# Mutations at the interface between a minibinder and a FeoA family protein

Target, a FeoA family protein from Wielerella bovis: MNAIQLDALPKGMIATITEIITNPHFGEHDDSVSQRLVALGFGQGQTVEVVARGILGTGPYAVRLGNQSQFFLRHAEARKIMCIPSQAA

Starting design, a 94-residue minibinder: MSPEEQALLEKQKKEIVKIFKEELKKLKEKYPGLSQKELDKLYERFKKDVKEAKDKDELLQAMVEAMARLKKIFPGVNIDDAFEILQAMGPVLQ

This is the structural model for those sequences.
Amino acid sequence: MNAIQLDALPKGMIATITEIITNPHFGEHDDSVSQRLVALGFGQGQTVEVVARGILGTGPYAVRLGNQSQFFLRHAEARKIMCIPSQAA
Amino acid sequence: MSPEEQALLEKQKKEIVKIFKEELKKLKEKYPGLSQKELDKLYERFKKDVKEAKDKDELLQAMVEAMARLKKIFPGVNIDDAFEILQAMGPVLQ
Repeated sequence: MNAIQLDALPKGMIATITEIITNPHFGEHDDSVSQRLVALGFGQGQTVEVVARGILGTGPYAVRLGNQSQFFLRHAEARKIMCIPSQAA
Repeated sequence: MSPEEQALLEKQKKEIVKIFKEELKKLKEKYPGLSQKELDKLYERFKKDVKEAKDKDELLQAMVEAMARLKKIFPGVNIDDAFEILQAMGPVLQ
């Protein structure tokens, strides 16, 4: 099963995070954004679910991790998080 | 939901609505050209959606939808400024 970016994960679908990738949107700040996402718990192997999302596909996203922590993410942040859905979408 | 869990949810709802109103005031100060009439409509819709939310997940959806509406109504508002409103409300639910 191929990894997808978190912004493509259907609402309510559980996925497992595989990696954090770069996003040119953040330019020189990209590494610090990645480090922050990892520190919040978006590391390889953590499960994730999109609980709420903006209707136009441009975010924002409310997400829940397997440890029940909840965060809001911008669209550009969600695109940095690669995940494999537990079931095919 | 237990009476204690329901009381917590209602307390969270009240605080979230208060914060949202304060954040819209700050947004108007930063963007004086925004229509106060449209801001008031956004606020009233948010209050209604929050009142009707039955659990934390529906509350989170109401918050995200309010930001989507804000950006649609006011496309000139910077996305980061709109997102800051969401971030101001988030800690209430932690």

The site comprised target strand residues V51, A52, R53, Y61, A62, R64, Q70, F72 and L73, loop residues K11, G54, I55, L56, T58, G59, P60 and R74, and helical E77. The binder faced it mainly with helices 3 and 4. All structures and changes in binding described here were computed, and none was measured experimentally.

Each candidate was made from the running best, initially the starting design, and compared with it. All mutations were in the binder and came in pairs, so their individual effects could only be inferred.

## Helices 3 and 4 along the target strands

The first candidate, Q61V with E65Y in helix 3, was predicted to impair binding. Binder Q61 had hydrogen-bonded to target K11 and the backbone of R53 while resting against A52. Valine, with no polar group in its side chain, kept only the A52 contact, and tyrosine at 65 remained as peripheral as glutamate. Binder V64 and M67 also lost contact with target P60.

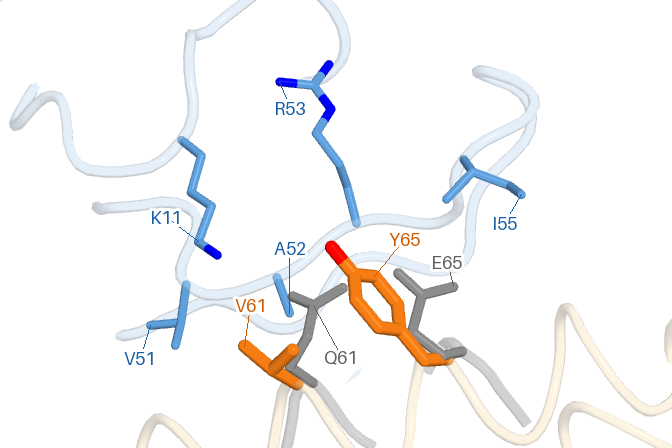
Q61V and E65Y near target K11, A52, R53 and I55, with old side chains in gray, new ones in orange and target residues in blue. Each close-up shows one of several predicted models, with close polar atoms joined by dashes; a bond that most other predictions lack is treated as absent in the text.

With L60G in helix 3 and L86W in helix 4, computed binding fell sharply. Both leucines had lain against target F72, with L60 also meeting A62 and L86 meeting P60. The candidate could not be placed reliably on the target. Glycine removes a side chain and tends to destabilize helices, while tryptophan adds considerable bulk, so either could have been responsible.

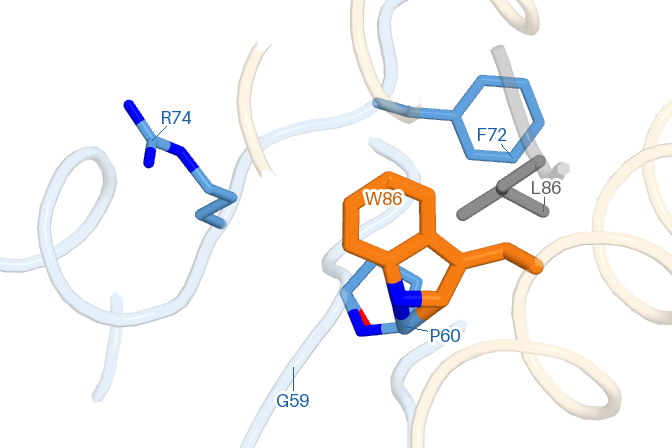
L86W near target G59, P60, F72 and R74.

L60K with Q94I ranked lower. Lysine kept the contact with target A62 and hydrogen-bonded to Q70, but it left F72 and brought a positive charge close to target R64. At the binder's C-terminus, isoleucine lost the hydrogen bond from Q94 to the target Q70 backbone and found no lasting replacement.

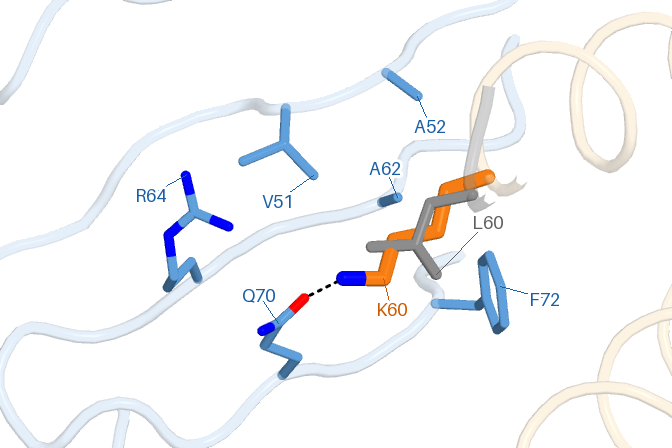
L60K near target A62, R64, Q70 and F72.

Q61N and L86M together gave a large predicted loss. No dependable binding arrangement emerged, so the new contacts could not be read. The shorter asparagine may have fallen short of target K11 and R53, or the flexible methionine may have fitted P60 and F72 less well than leucine.

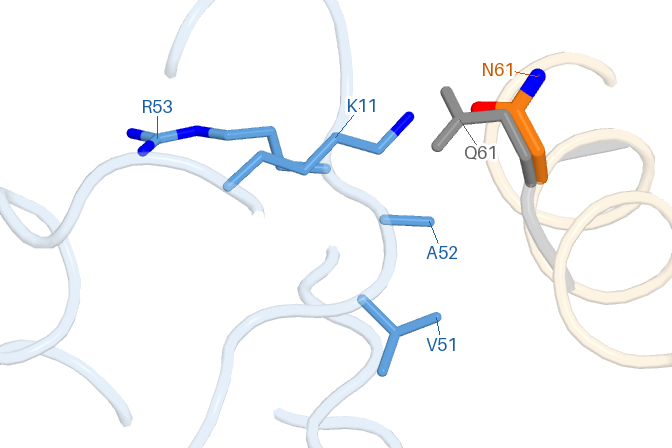
Q61N near target K11, V51, A52 and R53.

F83Y with L86A, both in helix 4, was expected to hurt. Tyrosine kept phenylalanine's contacts with target F72, L73 and R74 and added a hydrogen bond to the F72 backbone, while alanine still reached F72. Neither retained contact with target P60, which suggested that the new bond did not make up for lost nonpolar packing.

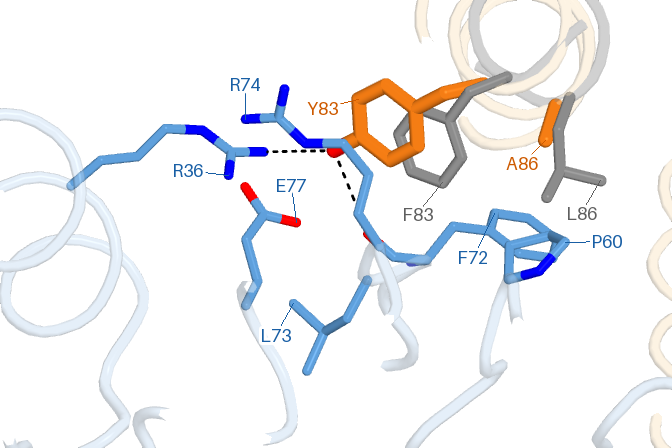
F83Y and L86A near target P60, F72, L73 and R74.

Computed binding also went down with Q87K and Q94W. Binder Q87 in helix 4 had only grazed target F72, and lysine made no persistent contact. Tryptophan lay against target Q70 and F72 but, like isoleucine earlier, gave up the hydrogen bond to the Q70 backbone. That polar contact may have mattered more than added surface.

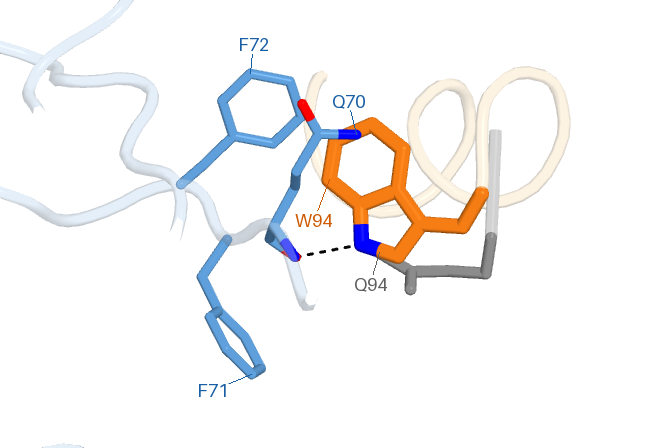
Q94W near target Q70, F71 and F72.

## Helix 3 and the target loop around I55

A68S in helix 3 with E84D in helix 4 was predicted to improve binding. Alanine had only brushed target G54 and I55, whereas serine settled against G54, I55 and L56 and hydrogen-bonded to the I55 backbone. A small hydroxyl-bearing side chain can reach a loop's exposed backbone without crowding it. Position 84 made no sustained target contact before or after, leaving serine the likelier cause. Both mutations were carried forward in the new running best.

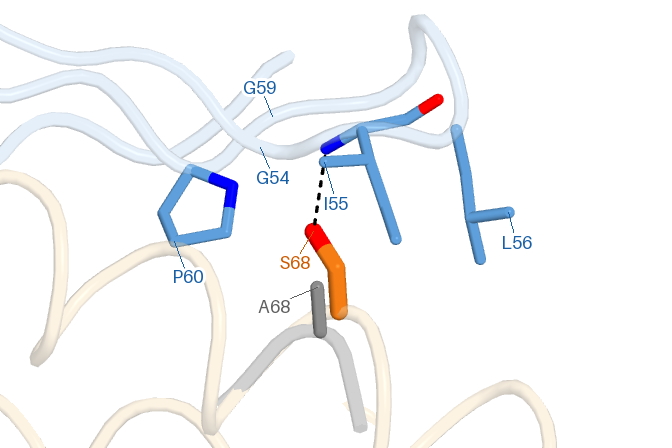
A68S near target G54, I55, L56, G59 and P60.

## The charged and polar rim

The helix 3 pair D57S and V64T ranked much lower. Binder D57 had formed a salt bridge with target R64 and leaned on V51; serine lost the bridge and scarcely reached V51. Threonine kept valine's contacts with target A52, R53, P60 and F72 and added a hydrogen bond to the R53 backbone. The missing charge pair was a plausible cause, as was a hydroxyl in largely nonpolar surroundings.

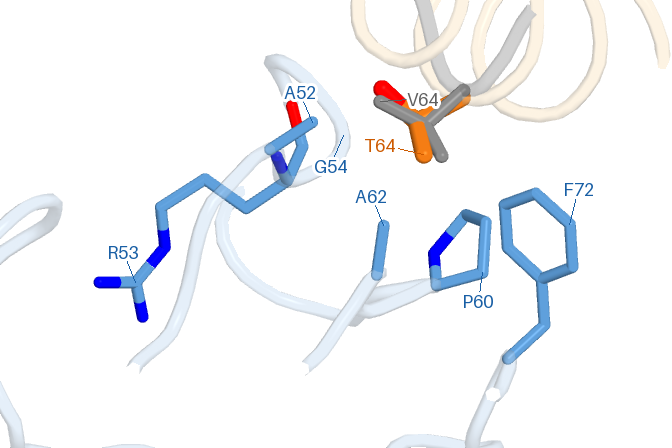
V64T near target A52, R53, P60 and F72.

K56L with Q61M, also in helix 3, was expected to hurt considerably. Leucine rested on target Q70, which lysine had only skimmed, but methionine lost glutamine's hydrogen bonds and sat loosely by target K11 and A52. Binder L60 gained packing on target V51 and Q70, while binder S68 lost its bond to the I55 backbone. As with valine, the result was consistent with a need for glutamine's amide at binder position 61.

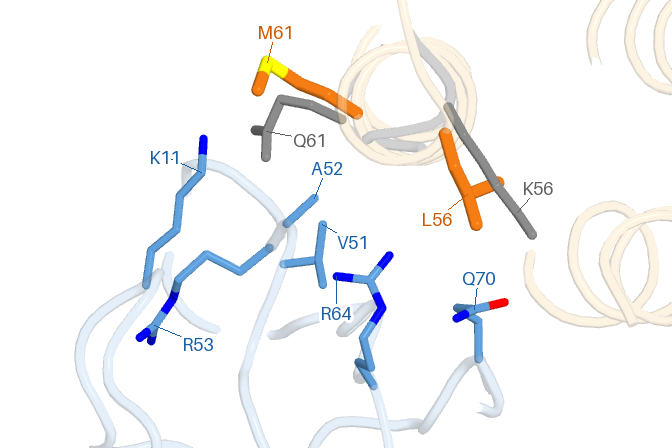
Q61M and K56L near target K11, A52, R53 and Q70.

For K56E with D80Q, the predicted loss was again large. Neutral glutamine in helix 4 gave up the salt bridge between binder D80 and target R74, and glutamate at 56 made no stable contact. Binder S68 also lost packing on target I55 and L56. The broken salt bridge offered the most direct explanation, although the charge reversal at 56 may have contributed.

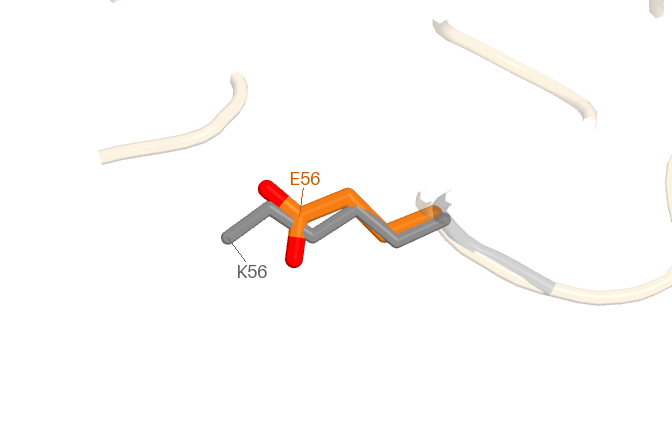
K56E, with the old binder laid onto the new pose and no target residue close enough to be drawn.

## The surface around target P60 and F72

L60F with L86V lowered computed binding. Phenylalanine extended leucine's contacts to target V51 and Q70, and valine still met P60 and F72. Elsewhere, however, binder V64 came away from target P60, E65 from I55 and S68 from G54. The larger ring may have shifted helix 3, or valine may have filled its space less well.

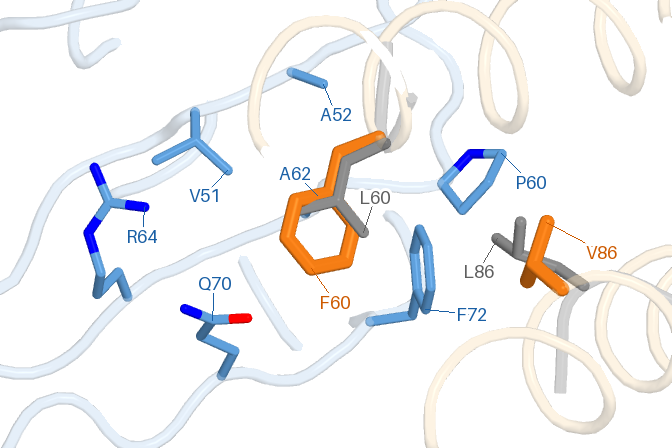
L60F and L86V near target V51, P60, A62, Q70 and F72.

M67I in helix 3 with I79E in helix 4 produced a predicted gain. Isoleucine lay on target P60 as methionine had, and neither residue at 79 held a target contact. Binder K71 gained a hydrogen bond to the target T58 backbone, while S68 lost contact with target L56. A more rigid, branched side chain may have seated the helix better, but the contacts did not clearly explain the result. This candidate became the running best, retaining A68S and E84D.

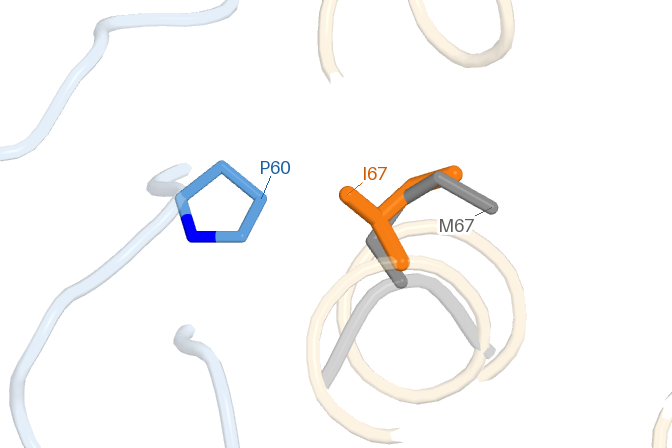
M67I beside target P60.

## Contacts around target Q70, T58 and R74

K56R with Q87E left computed binding essentially unchanged and was not kept. In the running best, binder K56 now hydrogen-bonded to target Q70. Arginine lacked that bond and lay near the like-charged target R64, while glutamate at 87 stayed on the fringe of target F72. The bond to Q70 therefore appeared dispensable.

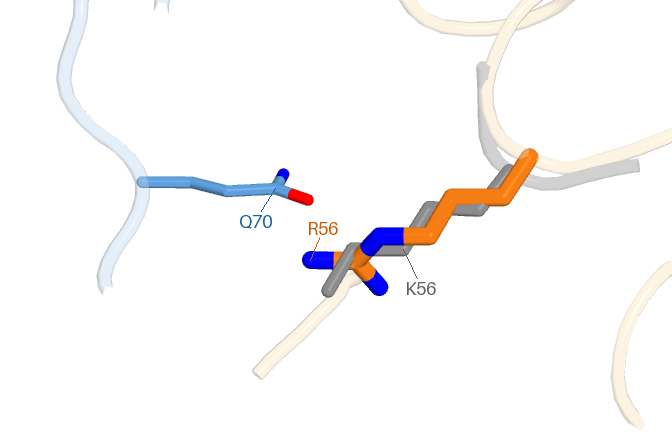
K56R beside target Q70.

K56A with F83L was predicted to impair binding. Alanine lost the bond to target Q70, and leucine reached only F72, where phenylalanine had also covered P60, L73 and R74. Binder R69 picked up a contact with target I55. Since the Q70 bond had just been lost without evident cost, removal of the broad aromatic ring was the likelier cause.

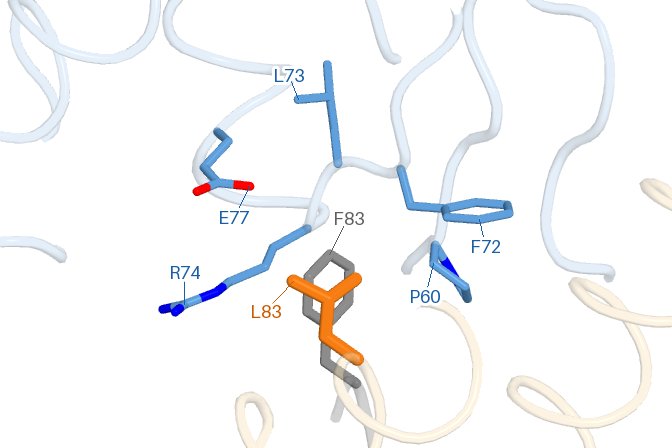
F83L near target P60, F72, L73 and R74.

K56R with K71Q, both in helix 3, ranked about level with the running best, which was retained. This time arginine kept the hydrogen bond to target Q70. Glutamine lost lysine's bond to the target T58 backbone and only lightly met P60, suggesting that this bond alone did not account for the earlier predicted gain.

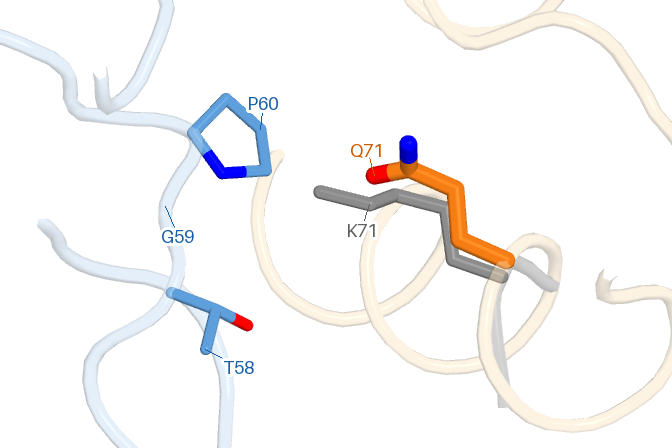
K71Q near target T58, G59 and P60.

With D80S and L86R in helix 4, computed binding dropped steeply, and the model found no convincing placement for the binder. Serine removed the charge that had paired with target R74, while arginine put a charge where leucine had covered nonpolar P60 and F72. Either could have disrupted the interface.

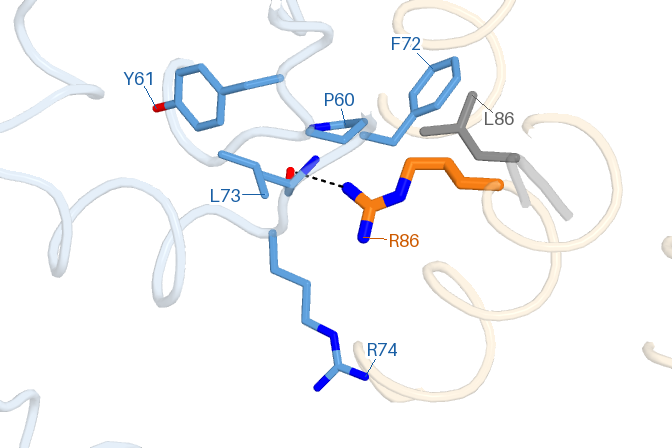
L86R near target P60, F72, L73 and R74.

## The resulting design

The best design overall carried M67I, A68S, I79E and E84D. It ranked far higher than the starting design, and its interface was predicted with confidence.

Final design: MSPEEQALLEKQKKEIVKIFKEELKKLKEKYPGLSQKELDKLYERFKKDVKEAKDKDELLQAMVEAISRLKKIFPGVNEDDAFDILQAMGPVLQ

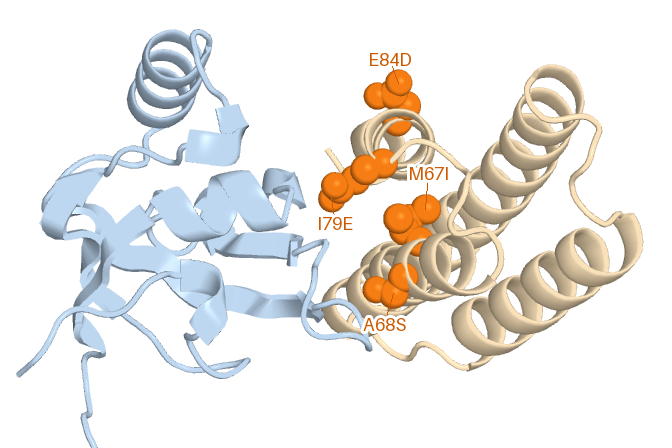
The whole final complex, with the target in pale blue, the binder in pale orange and side chains that differ from the start as orange spheres.

## What the target favors in a binder

The predictions favored a closely fitted nonpolar core over target P60, A62 and F72, supplied by binder L60, M63, V64, I67, F83 and L86. Leucine was preferred at 60 and 86, and phenylalanine at 83. Every candidate that altered one of these three ranked lower, although each carried a second mutation.

Around that core, the predictions favored aspartates at binder positions 57 and 80, opposite target R64 and R74, and glutamine at 61 to reach target K11 and the R53 backbone. A small hydroxyl at 68 suited the backbone of the target's I55 loop, and glutamine at 94 appeared preferable to a hydrophobic residue. Binder positions 56, 71 and 87 tolerated arginine, glutamine and glutamate, respectively.

The changes to avoid, according to the predictions, were neutralizing either aspartate, putting charged or polar groups into the core, and resizing its side chains. Extra packing or a new hydrogen bond did not compensate when these established contacts were disturbed.